Student: The target is a glyoxalase/bleomycin resistance/dioxygenase family protein from Eubacteriales: MKITGFNPAIHTSDVESVLHLFEDLGFQQRHERDGLASESVDDTVEAVIRLKNEDGFALDIVKANGFPRDVTILRINVDDFDEAYKLFEERGFRNCMGEGNLIVSPYIKGARMESPSGFGIMLMQHLKG

The starting minibinder is: GKRTAEEIIAEYSGYVDQAIEILKEQNPDFDEKEEKKARKKAKKAVKYIAKAELAEDEEERNDYADQAGFTYGGNLFQKVMQLVIENN

Predicted starting complex, target first:
Amino acid sequence: MKITGFNPAIHTSDVESVLHLFEDLGFQQRHERDGLASESVDDTVEAVIRLKNEDGFALDIVKANGFPRDVTILRINVDDFDEAYKLFEERGFRNCMGEGNLIVSPYIKGARMESPSGFGIMLMQHLKG
Amino acid sequence: GKRTAEEIIAEYSGYVDQAIEILKEQNPDFDEKEEKKARKKAKKAVKYIAKAELAEDEEERNDYADQAGFTYGGNLFQKVMQLVIENN
């Protein structure tokens, strides 16, 4: 399999402060911010802002509730989710959404994975639909 | 032609109704409070699916599809997507 995307995803309760910093560093939102105003049910991510600069470096800002402090994970996109998922499990990563629970749709395959020592990866594959 | 957001939302809302009935049959503890919470969450996910289907740019489509999948979690979303896949 190949890595098709790689960027940090900053989980924070204070999106405005993080967004302001990265905009000052030359990053721009890829979409209008109106999607950030949506509310969510407890224990879920409320919204994701995706940013990119002129050189193509990307990051996500994720509004997340209930964390005692901000957490940055990696978003890793691949061209073969099933192969990558097996490799991650062989290396001791576990599915944070519960064993065997995947995000599956005509558009994506995905799982939140965590190493034995607690560093997090959002593993994803985009499908043509 | 190209479907409107309202037409896409109506189609997926039908799948939500079917998925809710399946969850009620499989889980006696899936009460009215849980259904209300699940429907609120599904409404957000369906909005983002409609945006993904209408997006002309691959990067934008992928971003909206990620929002739907990432924001909408749990058993209802899985059932909805299973129904969508089964009816393709």

Tutor: All structures and changes in binding discussed here are computed predictions, not measurements.

Student: The first step gives the binder histidine in place of Lys44, glutamate in place of Asp66 and leucine in place of Phe70. What happens?

Tutor: It ranks worse, with no reliable binding arrangement predicted. Originally, Lys44 hydrogen-bonds to the backbone of target Glu39, Asp66 pairs with target Arg50 and His126, and Phe70 touches target Met122. Any of the substitutions could be responsible.

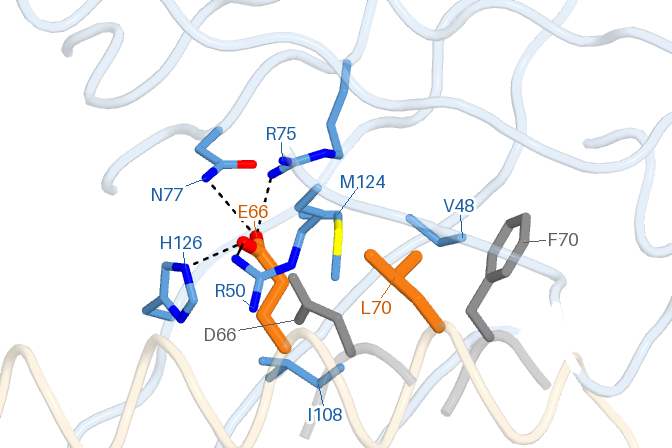
Glutamate replacing Asp66 and leucine replacing Phe70 near target Arg50, Met124 and His126, with old side chains gray, new ones orange and target residues blue. Dashes in these pictures mark polar contacts in a single prediction; only those that persist from model to model count as bonds in the text.

Student: What about tryptophan in place of Arg61 in the starting design?

Tutor: That ranks far worse, again without a dependable pose. Arg61 only grazes the target's Leu127, Lys128 and Gly129, so lost contacts explain little. The bulky ring may be hard to accommodate.

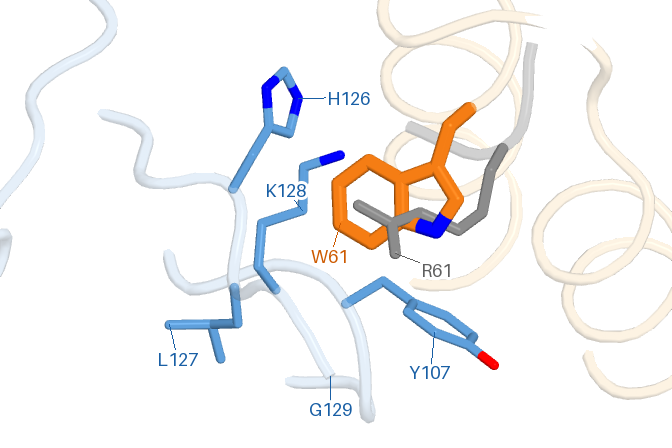
Tryptophan replacing Arg61 near target Leu127, Lys128 and Gly129.

Student: And arginine in place of Glu60, proline in place of Asp63 and tyrosine in place of Asp66?

Tutor: Far worse, and the model cannot place the binder with confidence. Glu60 originally touches target His31, while the aspartates form salt bridges to target Arg50, with Asp63 also reaching Arg30. Removing their charges could hurt, as could proline within the third helix.

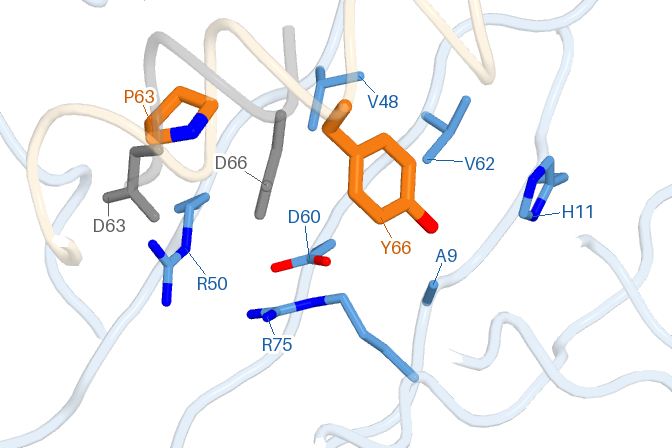
Proline replacing Asp63 and tyrosine replacing Asp66 near target Val48, Arg50 and Arg75.

Student: Suppose arginine in place of Glu60 comes with alanine in place of Gln67?

Tutor: The ranking is about level, so the starting design remains the current lead. Arg60 adds a hydrogen bond to target His31, while Ala67 loses glutamine's bond to the backbone of target Val48. The binder shifts, and gains may offset losses.

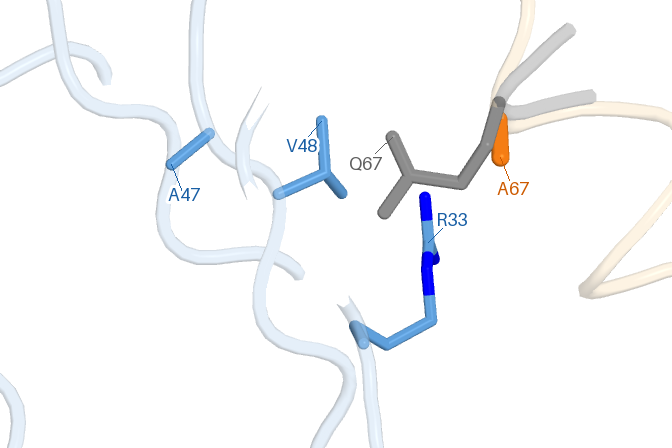
Alanine replacing Gln67 near target Ala47 and Val48.

Student: Next is serine in place of Lys44, aspartate in place of Glu59 and glutamine in place of Asn62.

Tutor: This ranks worse. Ser44 loses the bond to target Glu39, and the shorter Asp59 trades salt bridges with target Arg30 and Lys52 for a hydrogen bond to His31. Gln62 still touches target His126. Reduced reach is a plausible cause.

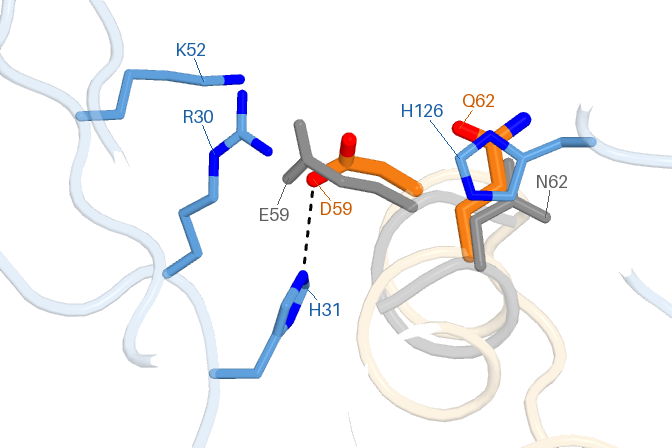
Aspartate replacing Glu59 and glutamine replacing Asn62 near target Arg30, His31, Lys52 and His126.

Student: How about phenylalanine in place of Gly69 and proline in place of Gly74?

Tutor: The pair ranks far better and becomes the current lead. Gly69 hardly reaches the target, whereas Phe69, on the third helix, rests against target Ile103, Ile108 and Met124 as the pose shifts. Covering that hydrophobic patch probably helps. Position 74 makes no lasting contact either way, though proline could act indirectly.

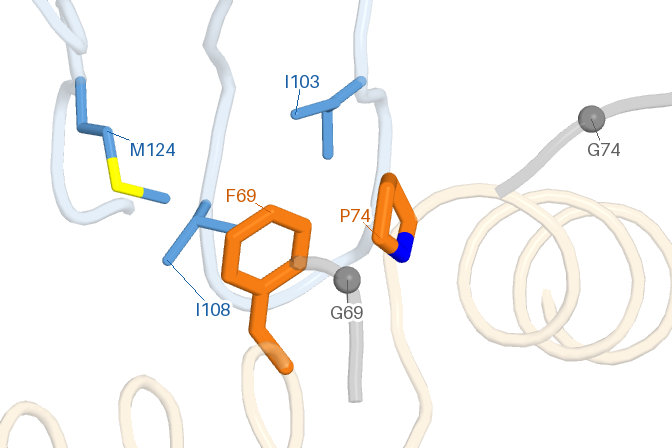
Phenylalanine replacing Gly69 and proline replacing Gly74, with target Ile103, Ile108 and Met124.

Student: Now arginine in place of Lys41, tyrosine in place of Asp63 and valine in place of Thr71?

Tutor: It ranks about the same and is not kept. Tyr63 gives up the salt bridges to target Arg30 and Arg50, but stays against His31 and hydrogen-bonds to Glu46, perhaps compensating. Positions 41 and 71 make little contact before or after.

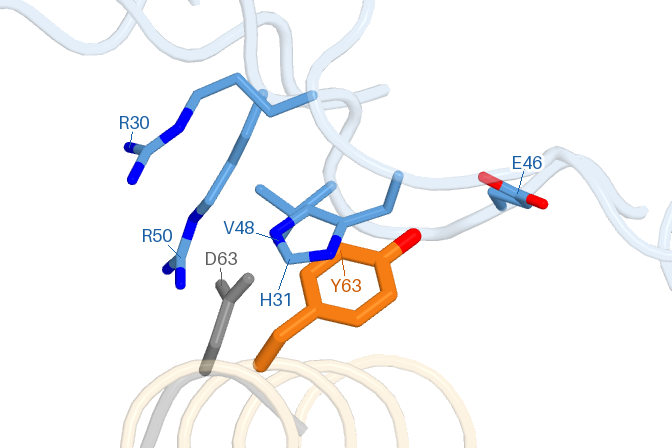
Tyrosine replacing Asp63 near target Arg30, His31, Glu46 and Arg50.

Student: What does methionine in place of Gln67 do?

Tutor: It ranks better and is carried forward. Glutamine's hydrogen bond to the backbone of target Val48 gives way to contact with target His31 and Arg50. A flexible nonpolar chain can lie along a ring or an arginine's stem, which seems more valuable here.

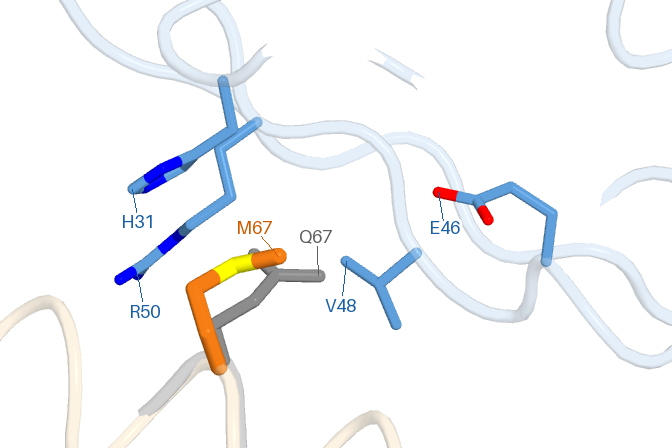
Methionine replacing Gln67 near target His31, Val48 and Arg50.

Student: And glycine in place of Phe69?

Tutor: The design ranks far worse. Glycine leaves target Ile103, Ile108 and Met124 largely uncovered, the pose shifts, and binder Tyr12 and Ile49 lose target Tyr107. Since Pro74 is still present, this isolates the importance of the side chain at 69.

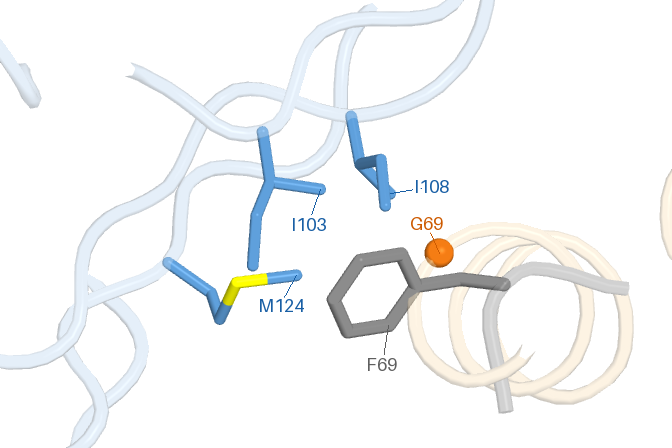
Glycine replacing Phe69 near target Ile103, Ile108 and Met124.

Student: Then glutamine in place of Tyr12, methionine in place of Phe69 and tyrosine in place of Phe77?

Tutor: Together they rank better and join the current lead. Met69 covers the same patch as phenylalanine, so a ring appears unnecessary. Tyr77, on the fourth helix, loses target Ile108 but keeps Ile103 and adds a hydrogen bond to Ser105. Gln12 drops the bond to target Tyr107. No single substitution can be credited.

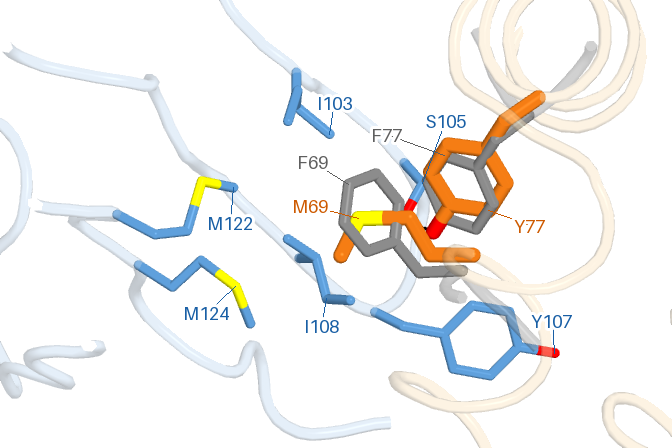
Methionine replacing Phe69 and tyrosine replacing Phe77 near target Ile103, Ser105, Ile108 and Met124.

Student: What about isoleucine in place of Lys47?

Tutor: The ranking hardly moves, and it is not adopted. Neither side chain holds on to the target. Elsewhere, binder Glu58 loses its salt bridge to target Lys128, apparently at little cost.

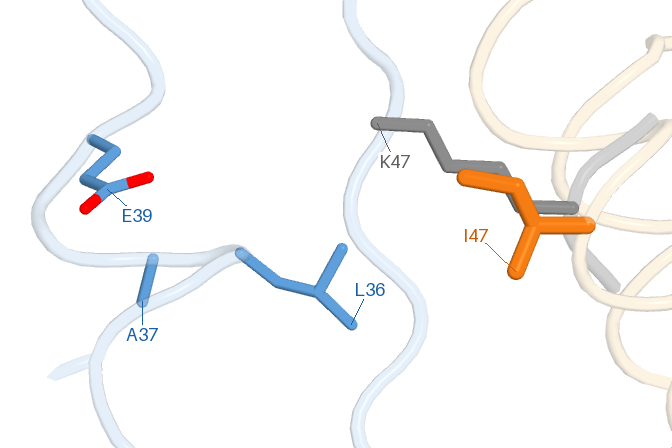
Isoleucine replacing Lys47, with target Leu36, Ala37 and Glu39.

Student: And serine in place of Met69 with alanine in place of Ile85?

Tutor: That ranks far worse. Small, polar Ser69 only brushes target Ile108, and Ala85 loses isoleucine's contact with target Val104, Ser105 and Pro106. Both remove hydrophobic bulk, and the result fits the earlier one with glycine at 69.

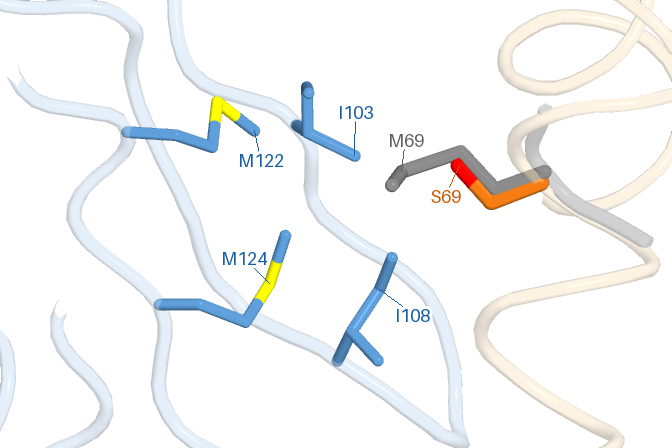
Serine replacing Met69 near target Ile103, Ile108 and Met124.

Student: Leucine in place of Lys43?

Tutor: It ranks much the same, so lysine stays. Neither residue at this second-helix position engages the target consistently.

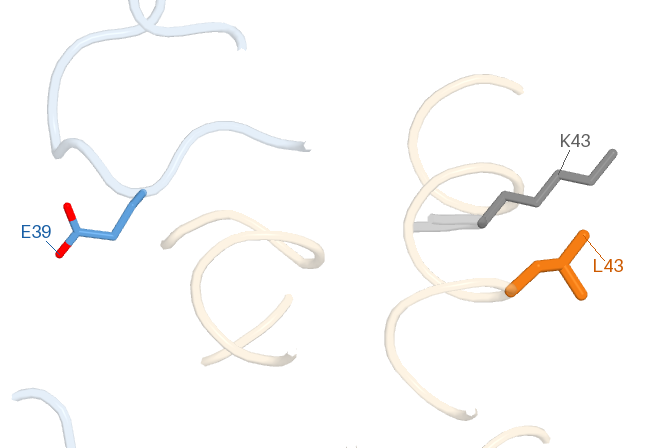
Leucine replacing Lys43, with target Glu39.

Student: How does methionine in place of Glu53 fare?

Tutor: It ranks worse. Glu53, on the second helix, lies against target Tyr107 and hydrogen-bonds to it, while methionine scarcely meets it. That tyrosine seems to favor a partner able to accept a hydrogen bond.

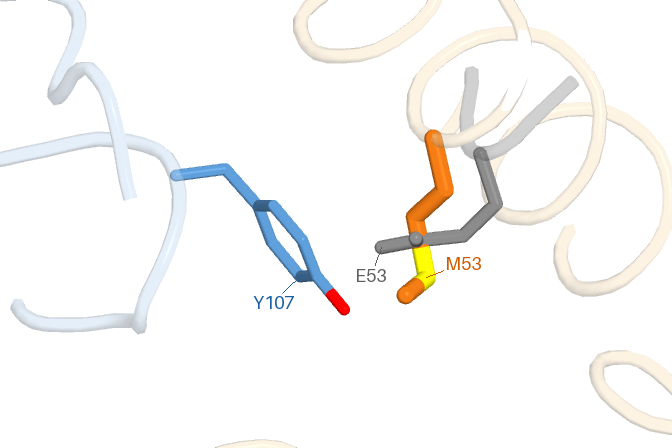
Methionine replacing Glu53 near target Tyr107.

Student: Take isoleucine in place of Lys47, glycine in place of Glu53 and leucine in place of Ile85.

Tutor: The combination ranks worse. Ile47 now touches target Leu36, and Leu85 keeps isoleucine's partners, but Gly53 loses target Tyr107. Given the previous step, removing Glu53 is the likeliest cause, and glycine may also loosen the helix.

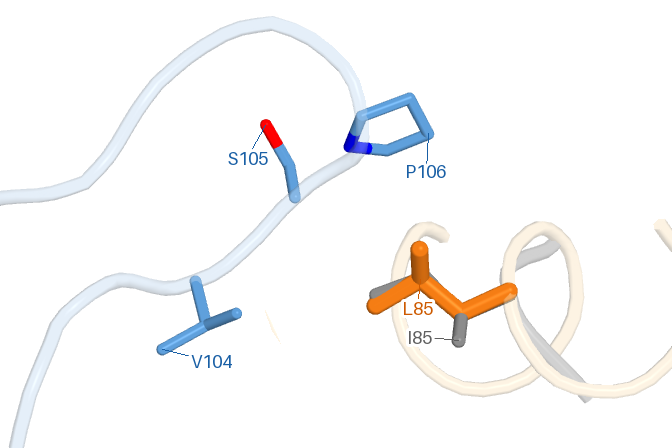
Leucine replacing Ile85 near target Val104, Ser105 and Pro106.

Student: What of leucine in place of Lys43, methionine in place of Glu58 and leucine in place of Arg61?

Tutor: The ranking is essentially unchanged, and the current lead stands. Met58 swaps the salt bridge to target Lys128 for nonpolar contact with Lys128 and Gly129. Leu61 touches Lys128 where arginine touches target Tyr107, and Leu43 remains out of contact. This edge seems to tolerate moderately sized replacements.

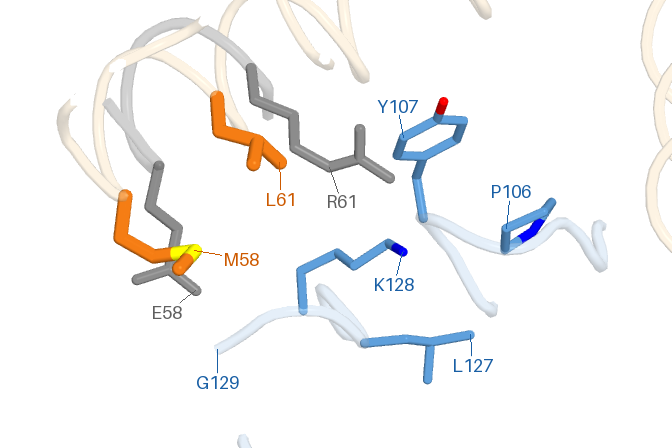
Methionine replacing Glu58 and leucine replacing Arg61 near target Tyr107, Lys128 and Gly129.

Student: And asparagine in place of Gln78 with alanine in place of Ile85?

Tutor: It ranks worse. Asn78 keeps the hydrogen bond to the backbone of target Leu102 and adds another to Val104. However, Ala85 again loses its neighbors, and binder Val84 loses target Pro106. That lost packing probably outweighs the new bond.

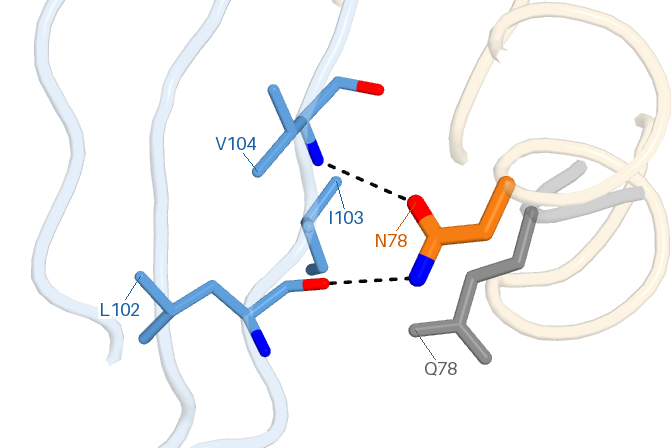
Asparagine replacing Gln78 near target Leu102, Ile103 and Val104.

Student: Which design is best overall?

Tutor: The one carrying Gln12, Met67, Met69, Pro74 and Tyr77. It ranks far better than the start, with a confidently predicted interface: GKRTAEEIIAEQSGYVDQAIEILKEQNPDFDEKEEKKARKKAKKAVKYIAKAELAEDEEERNDYADMAMFTYGPNLYQKVMQLVIENN

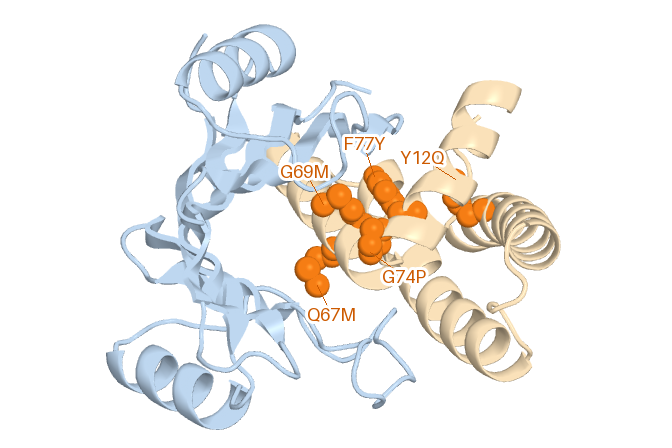
The final complex, with the target pale blue, the binder pale orange and side chains that differ from the start as orange spheres.

Student: So what does this target want from a binder?

Tutor: The predictions most clearly favor a large hydrophobic side chain at binder position 69, methionine or phenylalanine, covering target Ile103, Ile108 and Met124. They also favor methionine at 67 against target His31 and Arg50, and glutamate at 53 for target Tyr107.

With less direct evidence, they favor a bulky aliphatic residue at 85 beside target Pro106, tyrosine at 77 for target Ser105, and acidic Glu59 and Asp66 facing target Lys52 and Arg50. Positions 43 and 47 appear tolerant.

They disfavor small residues at 69, losing Glu53 and tryptophan at 61, and probably also alanine at 85 and proline at 63.